# A nanobody against a ferritin-like protein from Bacillales

Target, a ferritin-like domain-containing protein: MDYGQYASTMPADMGMYGQDAMLRAIQESIADEQEDARFYDALAALAPTSLERQIIAKIRDDERKHAIMFRQMYVKSTGYQPPASNQVTENRPRSYLEGVEKAILGELMAFEKYRDLYLRISPMYKNLLFEIMTDEIKHAGYFNWIFTRNKR

Starting nanobody, numbered sequentially rather than by an antibody scheme: QVQLQESGGGLVQAGGSLRLSCAASGNIDVRSRMGWYRQAPGKERELVASISSSGIASYADSVKGRFTISRDNAKNTVYLQMNSLKPEDTAVYYCAASLFRIGSLFTLDQRYYAYWGQGTQVTVSS

The two are predicted to dock like this:
Amino acid sequence: MDYGQYASTMPADMGMYGQDAMLRAIQESIADEQEDARFYDALAALAPTSLERQIIAKIRDDERKHAIMFRQMYVKSTGYQPPASNQVTENRPRSYLEGVEKAILGELMAFEKYRDLYLRISPMYKNLLFEIMTDEIKHAGYFNWIFTRNKR
Amino acid sequence: QVQLQESGGGLVQAGGSLRLSCAASGNIDVRSRMGWYRQAPGKERELVASISSSGIASYADSVKGRFTISRDNAKNTVYLQMNSLKPEDTAVYYCAASLFRIGSLFTLDQRYYAYWGQGTQVTVSS
């Protein structure tokens, strides 16, 4: 078995995952992080305690940091800023607990998405992706704790 | 329940154009990815194009430069503009939508799409 199976193996994944596919994934991730930051800003405003509001605001700030990090990857790969998104998705929580539940699931799905990207991305971005990916699982932990303390 | 309704198929001469529409009804997640698959007789269903909720599109190599996918999130509708049609494009075209957000790296795998339309026939004659 090739030891390269434990590191990013870009050539084996180059069909749909060539440079254009990686750039589109990075571009989508910028938009996703910005949407999540807006969603969490709205969710924090619904929080019933100062502690929960502060935790959610820190998570929102992490999402803003991730958008910057993905933008940096795009600029470093292309020499250009990414195109502006054609659409801004309106996505607001319907209620606090419903929004927290969506956040748990969204963070876990983001962890899977970024792990997949981590396995395929250029080695020079792996440290950045590792930080982003592990922040998402940290966020799922925080939202699960918030959900649990608000559930009777 | 979510329903997807395709329209705009038909018979067209090679070199012609068609525009497909797919309207989603019901409680579809605004973050869902939408796309078009097609199936020709005797062949496997294959991805044609997909588009994220933020408007970032992916295309099969066989349609790049000829087809354009777009979406209107306010109407929960996705469109496929098909130009320079070839007889090879003859197929039933299916609209699909994911349950939640999915990344572009997963769009080839039709198992990530929870909702499917009934299909609309596109026939391209020589």

The site combines an acidic helical stretch (target E28, D32, E35, D36), nonpolar side chains (Y17, A25, M109) and a loop running from S85 to N91. Every structure here is predicted, and every binding outcome is computed from those structures rather than measured. Mutations are always in the nanobody, and each design is compared with its parent, the best design so far.

## 1. Positions 31, 56 and 106

R to K at position 31, I to A at 56 and F to K at 106 are predicted to weaken binding greatly. In the parent, binder R31 lies against target E35 and N91, I56 against Q27 and E28, and F106 against K113 and D116. The variant has no reliable pose. Lost packing, or a lysine facing target K113, could be responsible.

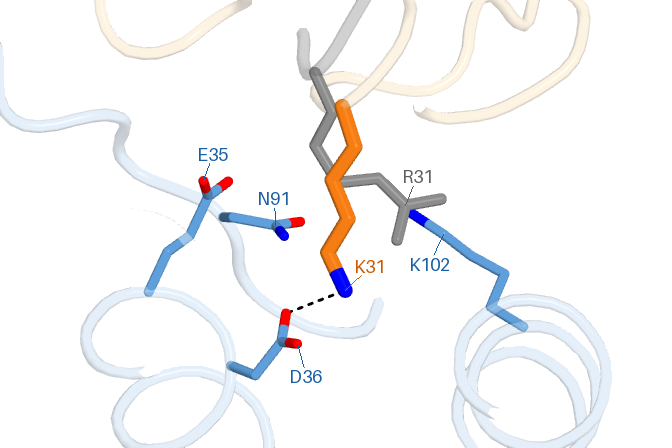
R to K at position 31 near target E35, D36, N91 and K102, with the old side chain gray, the new one orange and the target blue. Only one of the repeated predictions is pictured each time, with dashes for its possible hydrogen bonds; the text follows the consensus of the predictions, so the two can differ.

## 2. Positions 27, 31, 52 and 53

With N to K at position 27, R to S at 31, S to Y at 52 and S to A at 53, the modelled interaction gets much weaker. Binder N27 had hydrogen-bonded to target R94, which a lysine might repel, and tyrosine adds bulk near target E28. Without a dependable pose, these remain guesses.

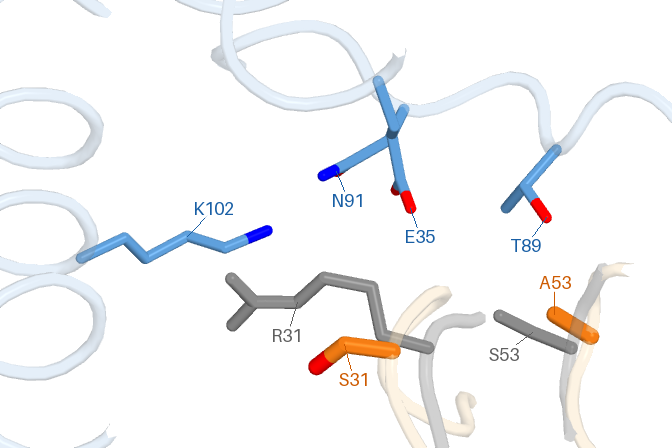
Binder S31 and A53, overlaid on the parent's pose, near target E35, T89, N91 and K102.

## 3. Positions 30, 105 and 106

V to K at position 30, L to S at 105 and F to L at 106 are computed to be unfavorable, and the pose is uncertain. Binder V30 had rested on target T89 and N91, and L105 on Y17, M22 and A25. Serine probably covers that nonpolar patch poorly.

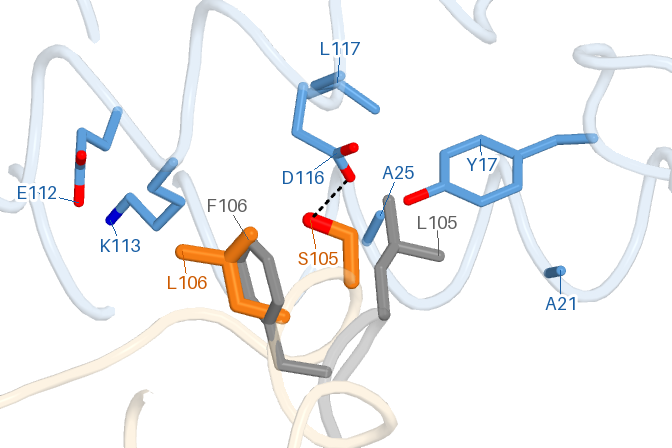
Binder S105 and L106 with target Y17, A25, K113 and D116.

## 4. Positions 101, 106 and 110

R to N at position 101, F to L at 106 and Q to E at 110 are predicted to strengthen binding, and this design becomes the parent. In CDR3, R101 had formed salt bridges with target D32, E35 and D36, but sat close to the positive K113. Asparagine hydrogen-bonds to D32 without that repulsion. Binder L106 keeps the packing on target K113 and D116, while E110 makes no lasting contact.

Elsewhere, binder R31 gains a salt bridge to target E35, and I102 settles on M109, though the bonds from N27 and S53 disappear. The mutations share the credit.

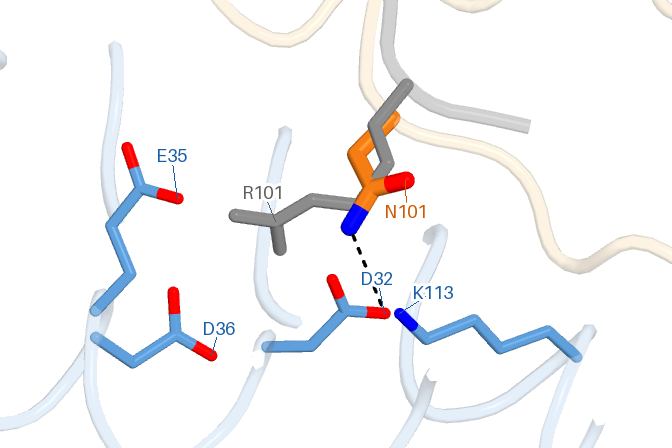
R to N at position 101 beside target D32, E35, D36 and K113.

## 5. Positions 102, 106 and 110

The modelled interaction gets far weaker with I to L at position 102, L to F at 106 and E to Q at 110. No trustworthy pose emerges. The last two mutations restore starting residues, so suspicion falls on how leucine's different branching fits target M109, although the reversions may also matter.

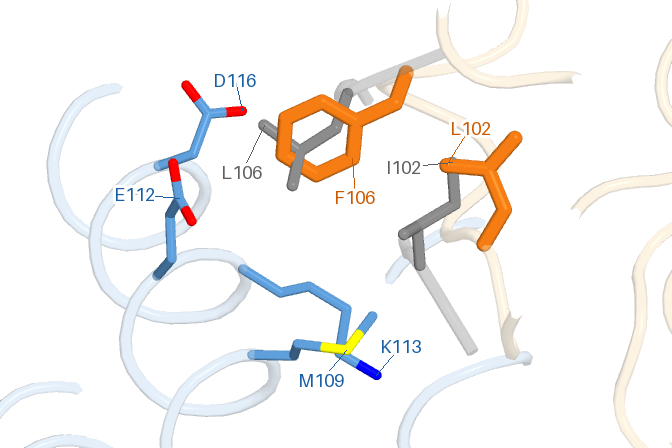
Binder L102 and F106 near target M109, E112, K113 and D116.

## 6. Positions 52, 104 and 112

S to G at position 52, S to D at 104 and Y to H at 112 are predicted to weaken binding. Binder S104 had hydrogen-bonded to target E28; aspartate only grazes it, plausibly because both are negative. Histidine loses the tyrosine's packing on target M109 and E112 and its hydrogen bond to E112. Position 52 remains marginal.

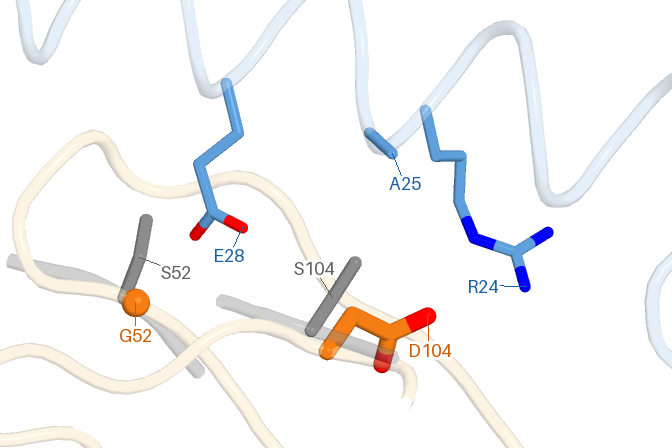
Binder D104 and G52 near target R24, A25 and E28.

## 7. Positions 30, 52 and 107

V to P at position 30, S to A at 52 and T to A at 107 are computed to be favorable and are carried forward. Proline keeps the packing on target N91, gives up T89 and may stiffen CDR1. Neither alanine touches the target steadily. The gain may be indirect: binder S53 now hydrogen-bonds to target T89, A57 bonds to R24, and L106 reaches E112.

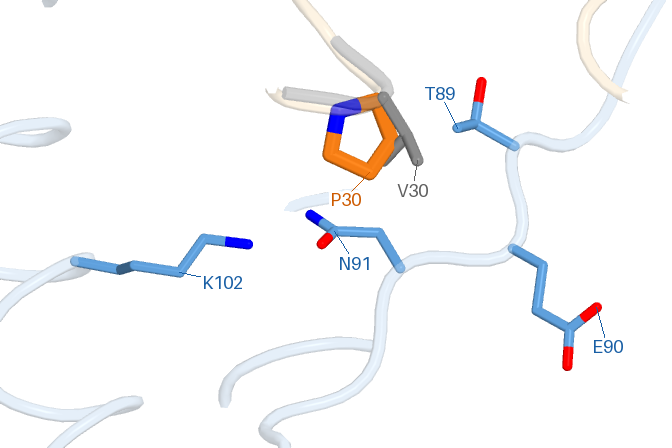
V to P at position 30 beside target T89, E90, N91 and K102.

## 8. Positions 54, 105 and 106

Predicted binding weakens sharply with S to A at position 54, L to P at 105 and L to Q at 106, leaving no credible pose. Binder L105 had covered target Y17, M22, A25 and L117, while L106 lay along E112, K113 and D116. Proline constrains the backbone and glutamine is polar, so both may disrupt this packing.

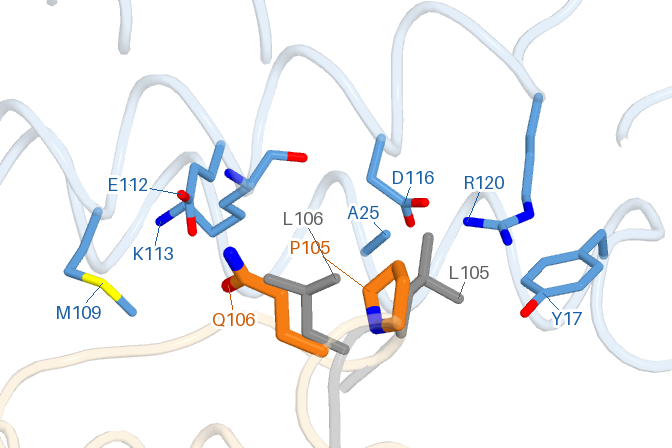
Binder P105 and Q106 with target Y17, A25, E112, K113 and D116.

## 9. Positions 99, 108, 109 and 113

The modelled interaction gets stronger with L to S at position 99, L to R at 108, D to N at 109 and Y to W at 113, giving a new parent. Local contacts do not explain this: arginine loses the leucine's packing on target Y17, and the other positions make no steady contact. A more positive CDR3 may suit the acidic site. Elsewhere, binder R31 gains a hydrogen bond to the backbone of target D32, and framework K64 pairs with D20.

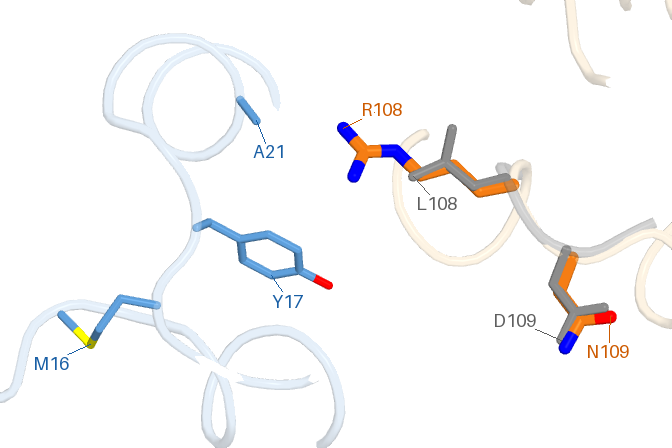
Binder R108 and N109 near target M16, Y17 and A21.

## 10. Positions 54, 55 and 101

S to R at position 54, G to D at 55 and N to I at 101 are computed to be strongly unfavorable. The variant cannot be placed reliably. Larger CDR2 residues may crowd the target loop at S85 to Q87, and isoleucine's side chain cannot replace the asparagine's hydrogen bond to target D32.

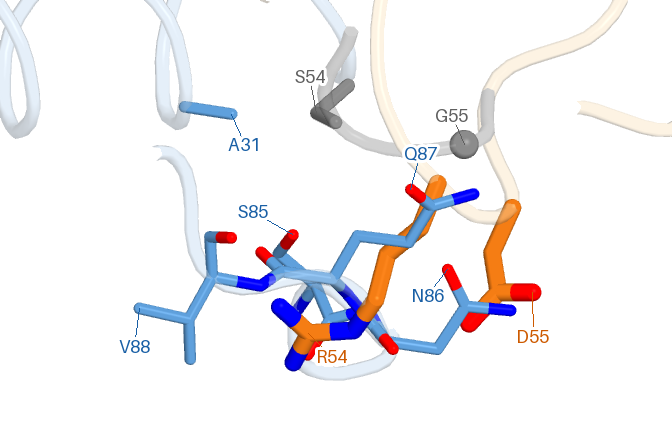
Binder R54 and D55, overlaid on the parent's pose, near target S85, N86 and Q87.

## 11. Positions 54, 56 and 105

S to V at position 54, I to Y at 56 and L to I at 105 are predicted to weaken binding. CDR2 actually gains contacts: V54 adds a backbone hydrogen bond with target Q87, and Y56 extends to R24. However, I105 keeps target Y17 but loses A25, and binder K64 parts from D20. These losses appear to outweigh the gains.

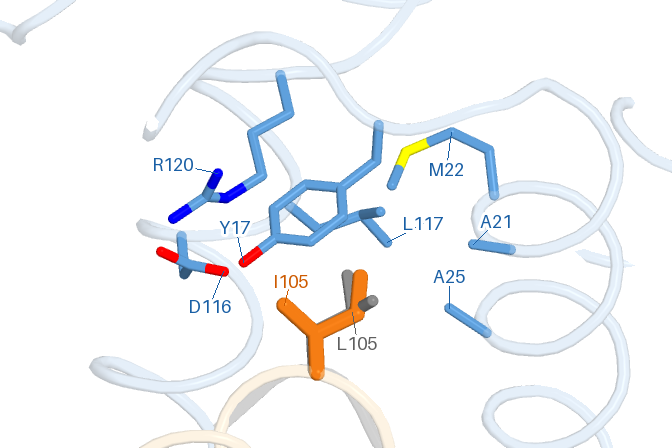
L to I at position 105 among target Y17, A21, M22, A25 and L117.

## 12. Positions 99, 101, 102 and 108

With S to L at position 99, N to R at 101, I to V at 102 and R to G at 108, the modelled interaction gets weaker. R101 recovers its salt bridges to target D32, E35 and D36, but binder R31 loses its hold on D32 and E35, suggesting that the arginines compete. The shorter V102 no longer packs on target M109, and L99 and G108 make no steady contact.

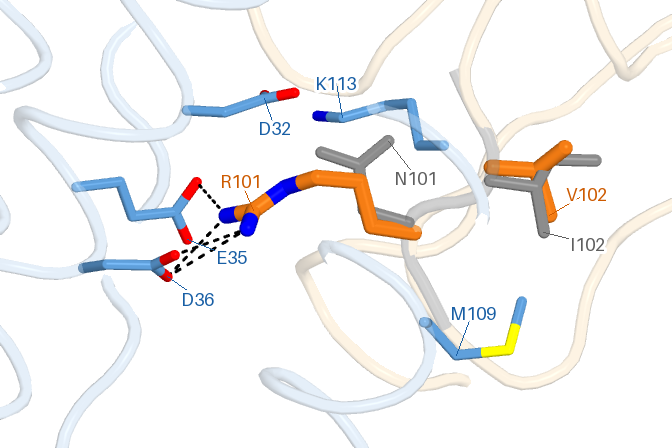
Binder R101 and V102 with target D32, E35, D36, M109 and K113.

## 13. Positions 33, 101, 108 and 112

R to H at position 33, N to E at 101, R to F at 108 and Y to H at 112 are predicted to weaken binding severely. No convincing pose remains. The mutations remove the arginine that paired with target E28 and the tyrosine that held E112, and put an acid where N101 met D32. Charge mismatch is a likely contributor.

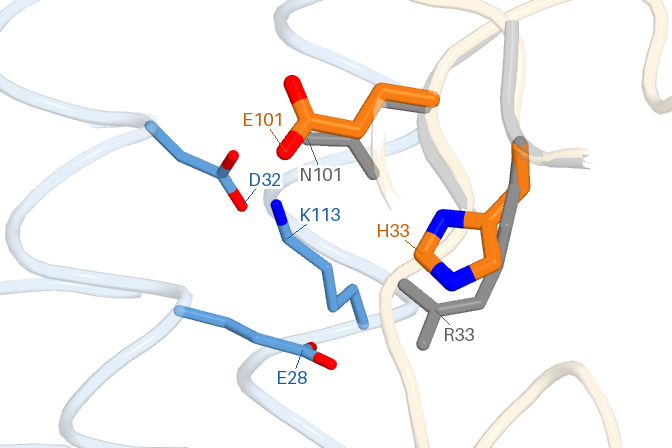
Binder E101 and H33, overlaid on the parent's pose, near target E28, D32 and K113.

## 14. Positions 30, 31, 33 and 55

P to V at position 30, R to Y at 31, R to N at 33 and G to S at 55 are computed to be unfavorable. V30 still meets target N91 and Y31 packs on E35, but CDR1 loses its salt bridges to E28, D32 and D36, probably the main cost. Binder S55 merely brushes target Q87, and S54 and R71 lose their bonds to that loop.

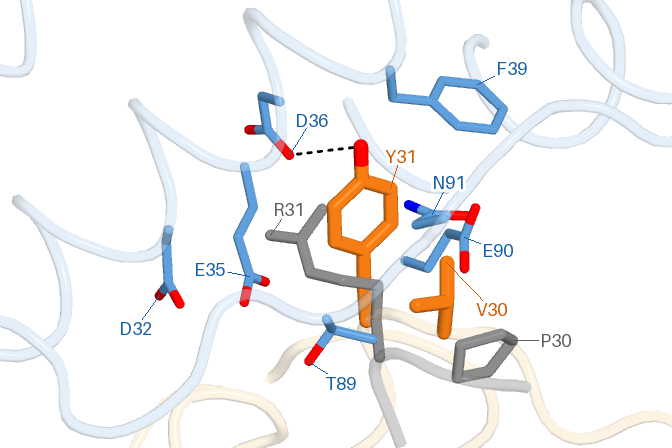
Binder Y31 and V30 near target D32, E35, D36 and N91.

## 15. Positions 55, 56 and 105

G to N at position 55, I to Q at 56 and L to N at 105 make the modelled interaction weaker. N55 hydrogen-bonds to target Q87, but binder S54 and R71 lose their bonds to that loop, and Q56 packs only on E28. N105 leaves target Y17 and A25 to bond with K113 and D116. The new polar contacts apparently fail to repay these losses.

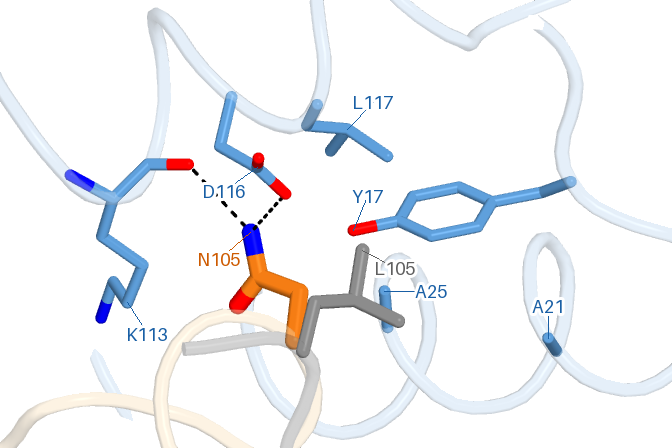
L to N at position 105 with target Y17, A25, K113 and D116.

## What the target asks of a binder

Design 9, which includes the mutations of designs 4 and 7, is the best overall. It has a confidently modelled interface and is predicted to bind far more strongly than the starting nanobody.

Final sequence: QVQLQESGGGLVQAGGSLRLSCAASGNIDPRSRMGWYRQAPGKERELVASIASSGIASYADSVKGRFTISRDNAKNTVYLQMNSLKPEDTAVYYCAASSFNIGSLLARNERYWAYWGQGTQVTVSS

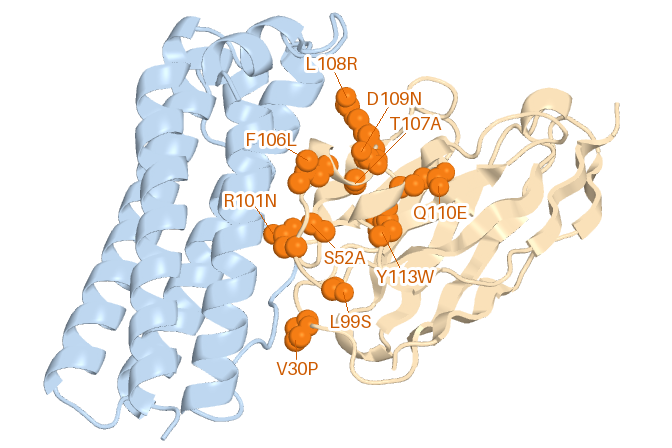
The final complex, with the target pale blue, the binder pale orange and side chains that differ from the start as orange spheres.

Because mutations came in groups, preferences at single positions are inferences. At the acidic helix, the predictions favor arginines at binder positions 31 and 33, facing target D32, D36 and E28, supported by neutral hydrogen bonders: N101 for D32 and S104 for E28. Binder D29 and K64 add salt bridges to target K102 and D20.

The favored packing residues are binder L105 on target Y17 and A25, I102 on M109, L106 along E112, K113 and D116, I56 on Q27 and E28, and Y112 on E112. Compact residues at binder positions 30, 54 and 55 suit the target loop.

The predictions argue against acids at binder positions 101 and 104, a second arginine competing for target D32, and trading nonpolar packing for extra hydrogen bonds. Even conservative replacements of binder I102 or L105 appear only in designs computed to bind more weakly than their parents.